# Reshaping a nanobody interface on a bacterial glutaredoxin

The surface this nanobody covers combines one face of a helix, the loop that follows it, and the exposed edge of a β-sheet. It belongs to a bacterial glutaredoxin, a member of a family of small redox proteins.

Target sequence: MSTQTPEITIYSTAVCPYCVAAKNFLKSKGRTWNEVRIDLDPAEREKMMALTRRTSVPQIFVGEVHVGGYDDMMALHRAGKLEPLFAGQGA

Starting nanobody: QVQLQESGGGLVQAGGSLRLSCAASGSISSDDAMGWYRQAPGKQREFVAISRGETSYAAGSVKGRFTISRDNAKNTVYLQMNSLEPEDTAVYYCNVMKDSRRYWGQGTQVTVSA

Predicted complex (target, then binder):
């Protein structure tokens, strides 16, 4: 049976300093991610914008929860609210 | 918090049409994204179409054949499926993005026979 932690998805582009920062932070927490390159797939860009109301990258999802961009993720981290999401407790 | 109920699936001959409906039980504004995904046996769930506000977008594989629409007064999104092909056979899922969280319906089966 599954004791699954939620998958993390990052919408990104090739040249994206905040995407790099987000990935480095996730790596420092021992986490991996699924990456969606919106510069390579215009349909994914349109989907991201419709789902999130955002036009910028990164956009980070933990399971079904839209965390937001890098600044949003770091704000949750500083508030102690990010780790429960990684553990599946914010679902 | 949001519950979704799909309907309108069934068996149809190739070339035929079906209209799917998805009613949401929670408070949904026109600015919340509502959409459709599908999953064929042995495949990953794939995007079909999405609607938010006055904007809609459909996947290239169904563009021109499928049209998404919504009735905000009824909290309902529709998928009009025309020119159906056997490859469209899948379970179709309704999806809503509200308060930074995605919600999914239970799915409705669409089977297209040759």
């Amino acid at each position: 049976m599954s004791t699954q932690t939620p998958e993390i998805t990052i919408y990104s582009t090739a040249v994206c300093p905040y995407c790099v920062a987000a990935k480095n932070f996730l790596k420092s927490k021992g986490r991996t991610w699924n990456e969606v390159r919106i510069d390579l797939d215009p349909a994914e860009r349109e989907k991201m914008m419709a789902l999130t109301r955002r036009t910028s990258v990164p956009q980070i999802f933990v399971g079904e929860v839209h965390v937001g961009g890098y600044d949003d993720m770091m704000a949750l981290h500083r508030a102690g609210k990010l780790e429960p999401l990684f553990a599946g407790q914010g679902a | 918090q949001v519950q979704l109920q799909e309907s309108g699936g069934g068996l149809v001959q190739a070339g035929g049409s079906l209209r799917l409906s998805c009613a949401a039980s929670g408070s949904i504004s026109s600015d919340d994204a509502m959409g459709w995904y599908r999953q064929a046996p042995g495949k990953q769930r794939e995007f079909v179409a999405i609607s938010r506000g006055e904007t809609s977008y459909a996947a290239g594989s169904v563009k021109g054949r499928f049209t998404i629409s919504r009735d905000n007064a009824k909290n309902t999104v529709y998928l009009q499926m025309n020119s159906l092909e056997p490859e469209d056979t899948a379970v179709y899922y309704c999806n809503v993005m509200k308060d930074s969280r995605r919600y999914w319906g239970q799915g409705t089966q669409v089977t297209v026979s040759a």

Residues are numbered sequentially along each chain, not by an antibody scheme. All structures and binding effects here are computed, and none is measured.

On the target, the helix presents Ala43, Glu46, Lys47, Met49, Ala50 and Leu51, with Arg53 just beyond. The binder meets this region with CDR1, CDR2 and part of its framework, while CDR3 lies against the target's Phe61, Glu64 and His66. Each round mutates the best design so far, called the baseline, and is compared with it.

## Round 1: Tyr57Thr

The binder bearing Tyr57Thr is predicted to engage the target more tightly than the starting design does. In CDR2, Tyr57 rests on the target's Ala43 and Glu46. Threonine keeps the Glu46 contact, and the framework's Trp104 now packs against target Glu64. A compact side chain may let the binder settle more comfortably on the helix. This mutant becomes the baseline.

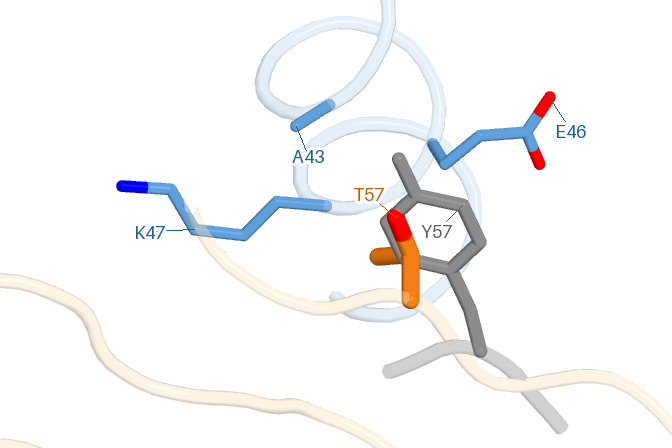
Tyr57Thr beside target Ala43, Glu46 and Lys47, with the old side chain in gray, the new one in orange and target residues in blue. Each close-up shows one of several predicted models, with close polar atoms joined by dashes; the description keeps to bonds found in a majority of the models.

## Round 2: Thr55Lys + Asn95Tyr

For Thr55Lys + Asn95Tyr, the prediction is greatly enhanced binding. Position 55 in CDR2 has no lasting contact with the target as either residue, and position 95 in CDR3 only grazes target Leu51 before and after. Elsewhere, the binder's Tyr37 gains a hydrogen bond to target Lys47, while its Met97 leaves target His66. These contacts do little to explain so large a gain, and neither mutation can take the credit alone. Both carry forward.

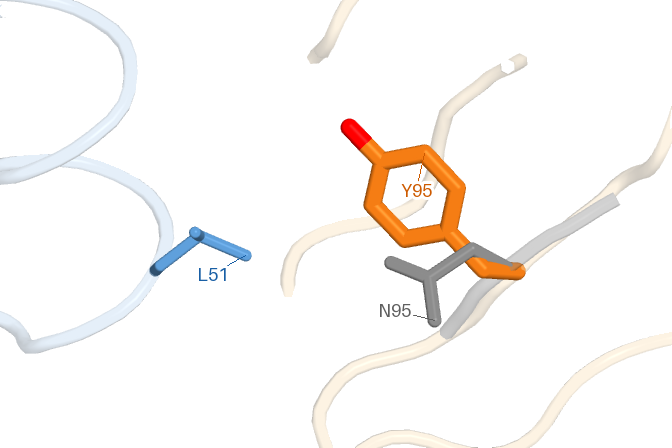
Asn95Tyr next to target Leu51.

## Round 3: Asp31Gly + Asp32Glu + Arg52Lys

The Asp31Gly + Asp32Glu + Arg52Lys mutant should bind far less avidly than the baseline. In CDR1, Asp31 and Asp32 both form salt bridges with target Arg53, and Asp31 adds a backbone hydrogen bond. Neither glycine nor the longer glutamate stays in contact.

In CDR2, Lys52 still touches target Ala50 but lacks arginine's hydrogen bond to the backbone of target Met49. The combined damage around Arg53 probably explains the drop, and the baseline stands.

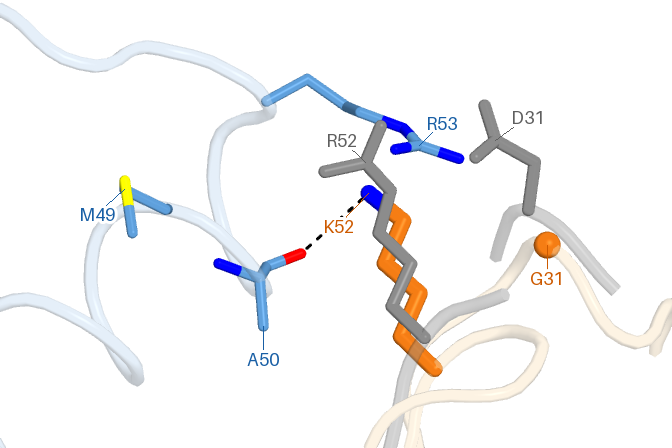
Arg52Lys and Asp31Gly with target Met49, Ala50 and Arg53.

## Round 4: Arg102Lys

The computed effect of Arg102Lys on binding is roughly neutral. In CDR3, Arg102 meets target Glu64 through packing, a salt bridge and a backbone hydrogen bond. Lysine gives up the salt bridge, keeps the rest and also lies against target Leu51 and Phe61, while the binder's Met97 regains target His66. Nonpolar packing may be compensating for the lost charge pair. The mutation is not kept.

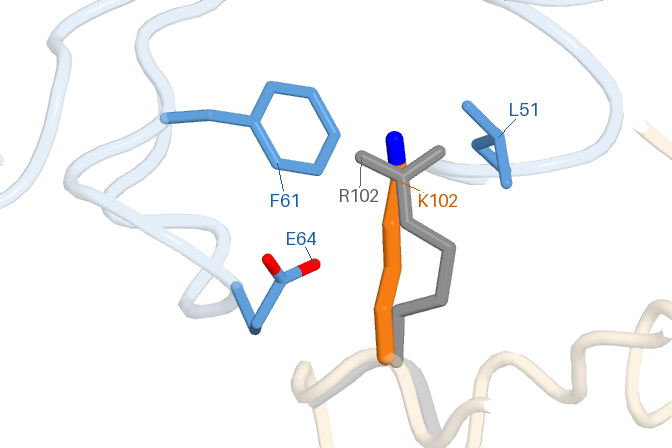
Arg102Lys among target Leu51, Phe61 and Glu64.

## Round 5: Ala33Thr + Arg101Lys + Arg102Leu

With Ala33Thr + Arg101Lys + Arg102Leu, the binder is expected to hold the target much less tightly. No reliable binding arrangement emerges, so only the old contacts can guide us. The binder's Ala33 sits on target Ala50, Arg101 brushes the target's sheet edge and C-terminus, and Arg102 engages Glu64. Branched side chains at 33 or 102 might fit poorly, but the cause cannot be singled out. All three are dropped.

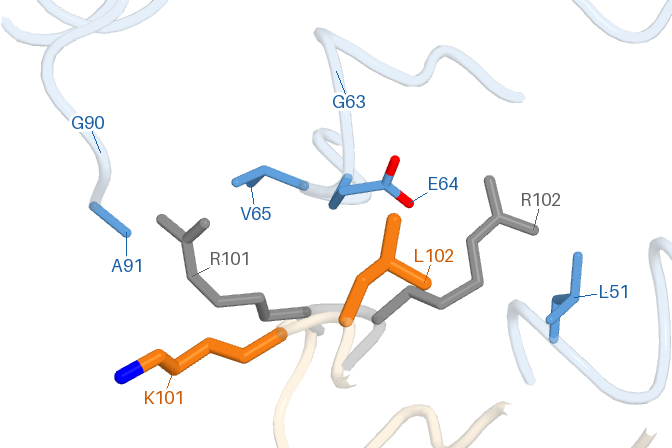
Arg102Leu and Arg101Lys laid onto the earlier design's pose, near target Leu51, Glu64, Val65, Gly90 and Ala91.

## Round 6: Ser100Asn

Ser100Asn is predicted to do little to binding. This CDR3 position pairs with target His66 through a backbone-to-backbone hydrogen bond, which either residue can supply. The binder's Tyr37 and Tyr95 gain packing on target Lys47 and Leu51 respectively, without a clear benefit. The baseline keeps serine.

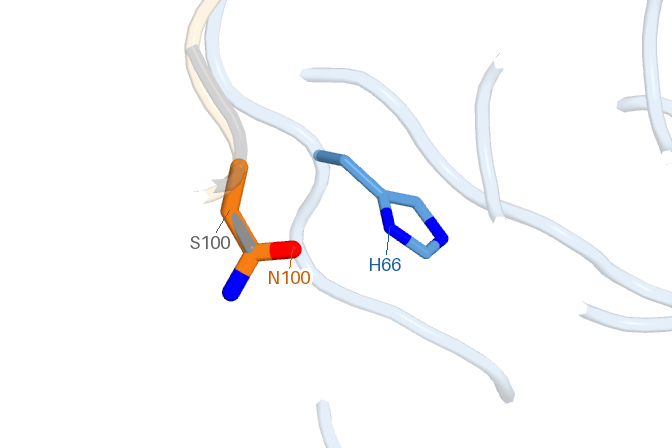
Ser100Asn alongside target His66.

## Round 7: Tyr95Asn + Ser100Asn + Arg102Met

The Tyr95Asn + Ser100Asn + Arg102Met mutant should bind more avidly than the baseline. Met102 gives up the salt bridge to target Glu64 but preserves the backbone bond and packs against Leu51, Phe61 and Glu64. Its flexible, nonpolar chain plausibly suits this partly hydrophobic patch.

Asn100 keeps the backbone bond to target His66, and the restored Asn95 still only skims Leu51. The binder's Met97 regains His66, while Tyr37 loses its hydrogen bond to Lys47 and Trp104 its packing on Glu64. Methionine is an appealing explanation, but the gain belongs to the set. All three enter the baseline.

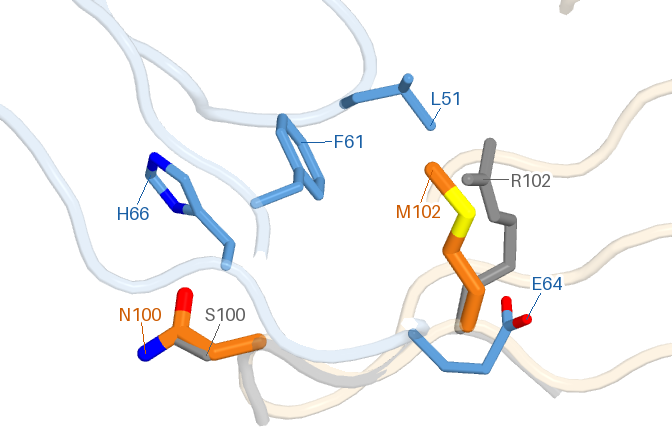
Arg102Met and Ser100Asn with target Leu51, Phe61, Glu64 and His66.

## Round 8: Ala58Phe + Met102Trp

The effect of Ala58Phe + Met102Trp on predicted binding is strongly negative, and the binder no longer docks convincingly. In the baseline, Ala58 of CDR2 just reaches target Ala43, and Met102 nestles against Leu51, Phe61 and Glu64. A large, rigid ring could crowd either site. Neither mutation is retained.

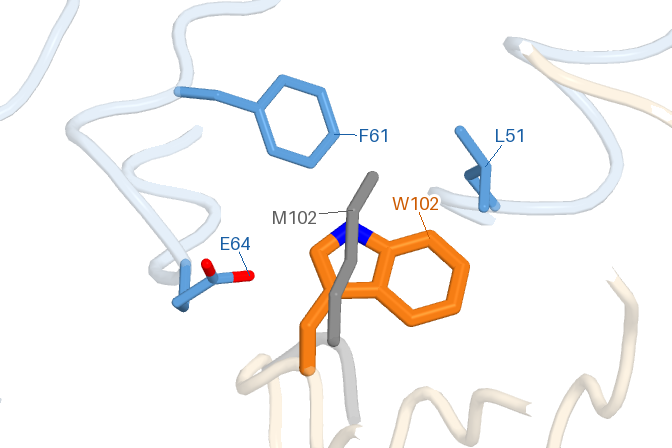
Met102Trp near target Leu51, Phe61 and Glu64.

## Round 9: Arg52Tyr

The binder bearing Arg52Tyr engages the target less tightly in the model. Arg52 lies close to target Arg53, so removing its positive charge might seem helpful. Yet tyrosine keeps only the packing on Ala50, losing the hydrogen bond to Met49's backbone and the packing on Arg53.

The binder's Asp31 also loses its salt bridge, and Thr57 its contact with target Ala43. A new hydrogen bond from binder Arg101 to the backbone of target Gly90 apparently cannot compensate. Arg52 stays.

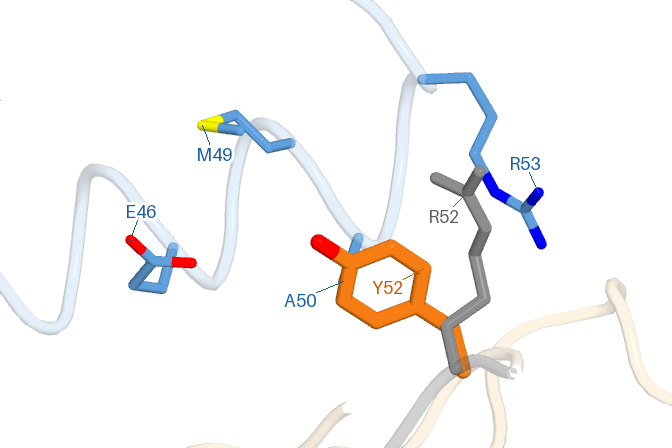
Arg52Tyr beside target Glu46, Met49, Ala50 and Arg53.

## Round 10: Asp31Leu + Ile50Pro + Arg52Leu

For Asp31Leu + Ile50Pro + Arg52Leu, the forecast is sharply reduced binding, with no dependable model of the complex. Leucine can reproduce neither Asp31's salt bridge to target Arg53 nor Arg52's side-chain hydrogen bond to Met49. Ile50 in CDR2 normally covers target Lys47, Ala50 and Leu51, and proline could lose that packing and distort the binder's strand. Any of these may contribute, and the baseline is unchanged.

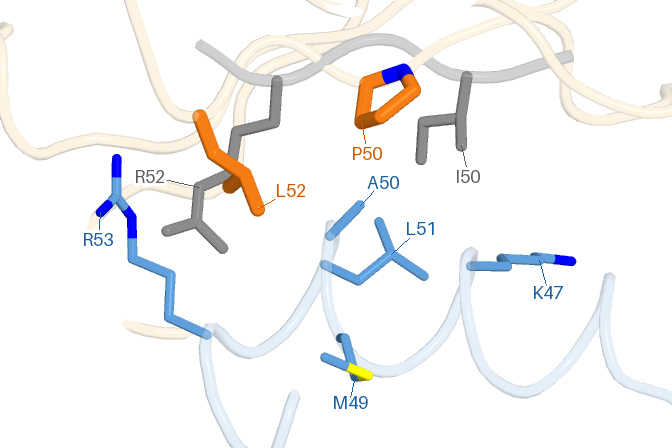
Arg52Leu and Ile50Pro with target Lys47, Met49, Ala50, Leu51 and Arg53.

## Round 11: Asp32Arg + Arg52Trp

The Asp32Arg + Arg52Trp mutant is expected to bind less avidly than the baseline. Arg32 replaces a salt bridge to target Arg53 with a like charge close by. Trp52 rests on target Glu46 and Ala50 but lacks the bond to Met49.

The binder also loses Asp31's backbone bond to Arg53 and Thr57's contact with Ala43. Added packing, of Ala33 on target Leu51 and Trp104 on Glu64, seems a poor exchange for these interactions. The pair is set aside.

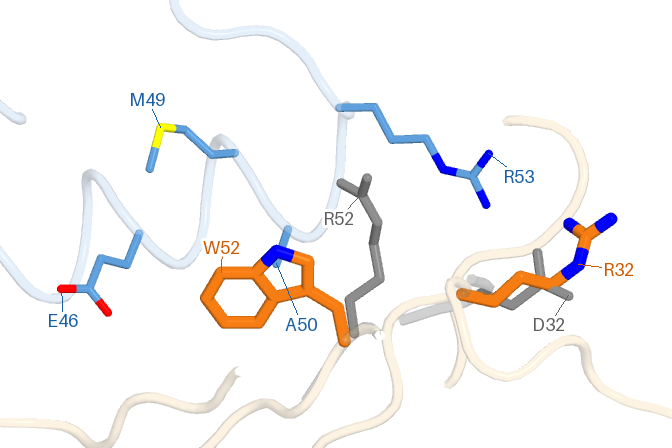
Arg52Trp and Asp32Arg near target Glu46, Met49, Ala50 and Arg53.

## Round 12: Arg52Lys

The modelled effect of Arg52Lys alone is negative. Lysine keeps the positive charge and the packing on target Ala50 and Arg53, and the binder's Trp104 gains packing on Glu64. However, the hydrogen bond to Met49 disappears, as does Asp31's salt bridge to Arg53. This suggests that the reach and hydrogen-bonding geometry of arginine's guanidinium group matter more than its charge. The baseline keeps arginine.

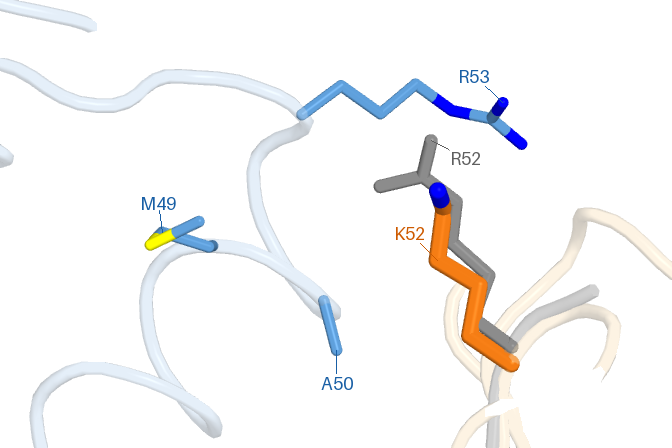
Arg52Lys against target Met49, Ala50 and Arg53.

## Round 13: Asp32Glu + Met102Arg

With Asp32Glu + Met102Arg, the binder is predicted to grip the target less tightly. Glu32 has aspartate's charge but hardly reaches target Arg53, perhaps because its extra methylene misplaces the carboxylate. Arg102 restores the salt bridge to target Glu64 and keeps Phe61, but leaves Leu51. Trp104 again gains packing on Glu64. Either mutation could account for the loss, and neither carries forward.

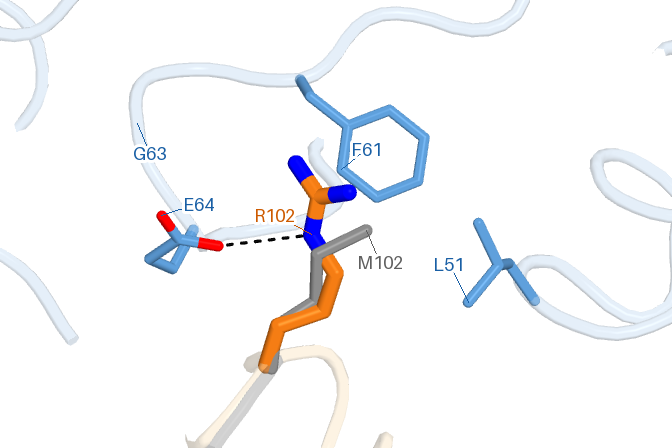
Met102Arg beside target Leu51, Phe61 and Glu64.

## Round 14: Arg52Trp

Arg52Trp on its own is predicted to reduce binding. The indole packs on target Glu46 and Ala50 without replacing the hydrogen bond to Met49, and the binder's Thr57 slips off Ala43. As with tyrosine and lysine here, Asp31 loses its salt bridge, which suggests that Arg52 helps organize the contacts around target Arg53. The baseline remains in place.

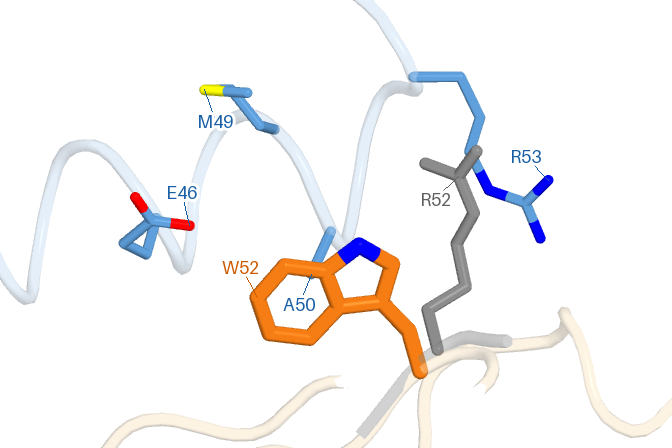
Arg52Trp with target Glu46, Met49, Ala50 and Arg53.

## Round 15: Thr57Ile + Ala58Leu

The Thr57Ile + Ala58Leu mutant should bind much less avidly than the baseline. Ile57 keeps target Glu46 but loses Ala43, which Leu58 does not hold either. The binder's Ala33 also lifts off target Ala50. Extra bulk in this part of CDR2 may keep the binder from seating on the helix, though the two mutations cannot be separated. Both are discarded.

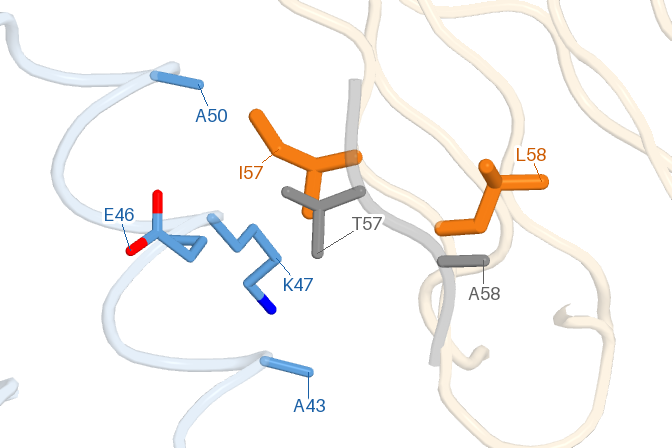
Thr57Ile and Ala58Leu along target Ala43, Glu46, Lys47 and Ala50.

## Round 16: Thr57Tyr + Asn100Ser + Met102Arg

The predicted effect of Thr57Tyr + Asn100Ser + Met102Arg is strongly negative. Tyr57 still touches target Ala43 and Glu46, and Ser100 still bonds to His66. Arg102 regains the Glu64 salt bridge but abandons Leu51 and Phe61. The binder shifts on the target, with Ala33 losing target Ala50 and Ile50 losing Lys47.

These reversions leave only Thr55Lys of the accepted mutations, so that change alone does not reproduce the baseline's predicted gain. They are not adopted.

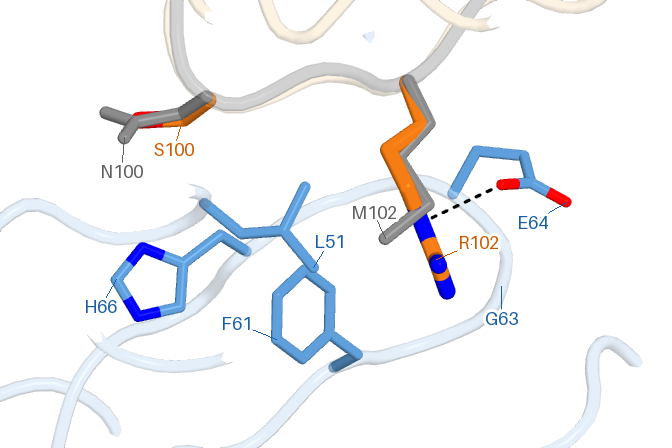
Met102Arg and Asn100Ser with target Leu51, Phe61, Glu64 and His66.

## The resulting design

The best design is the baseline from round 7, carrying Thr55Lys + Tyr57Thr + Ser100Asn + Arg102Met. It is predicted to bind far better than the starting nanobody, with a confidently modelled interface.

Final sequence: QVQLQESGGGLVQAGGSLRLSCAASGSISSDDAMGWYRQAPGKQREFVAISRGEKSTAAGSVKGRFTISRDNAKNTVYLQMNSLEPEDTAVYYCNVMKDNRMYWGQGTQVTVSA

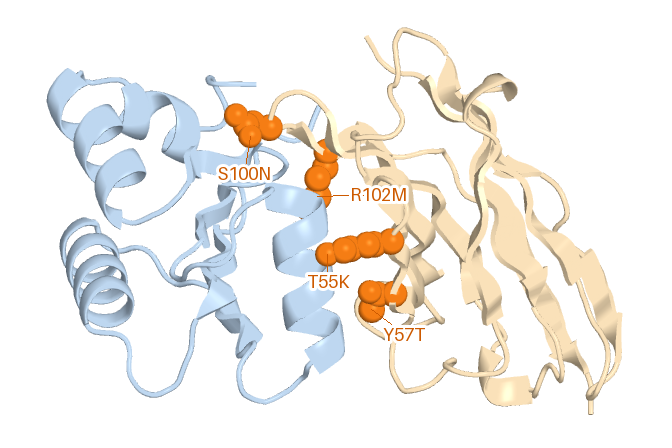
The final complex, with the target in pale blue, the binder in pale orange and the side chains that differ from the start as orange spheres.

## What this target wants from a binder

Around target Arg53, the predictions favor aspartates at binder positions 31 and 32, together with arginine at 52 to hydrogen-bond to the backbone of Met49. Arg52 has the clearest support, since lysine, tyrosine and tryptophan each lower predicted binding on their own.

Along the target's helix, they favor a compact threonine at 57, with Ala33, Tyr37, Phe47 and Ile50 supplying close packing. Lys55 is retained, but has no lasting contact to explain a role.

At the sheet edge, they favor backbone pairing from binder positions 100 and 102 to target His66 and Glu64, flanked by Met97 on Leu51 and His66 and by Trp104's hydrogen bond to Glu64. Serine or asparagine serves at 100. At 102, a flexible, unbranched chain such as methionine that reaches Leu51 and Phe61 appears suitable, and the salt bridge seems dispensable.

The predictions argue against replacing Arg52 or disturbing the aspartate pair. On the weaker evidence of combined mutations, they also discourage proline at 50, added bulk at 33 or 58, isoleucine at 57, and leucine or tryptophan at 102.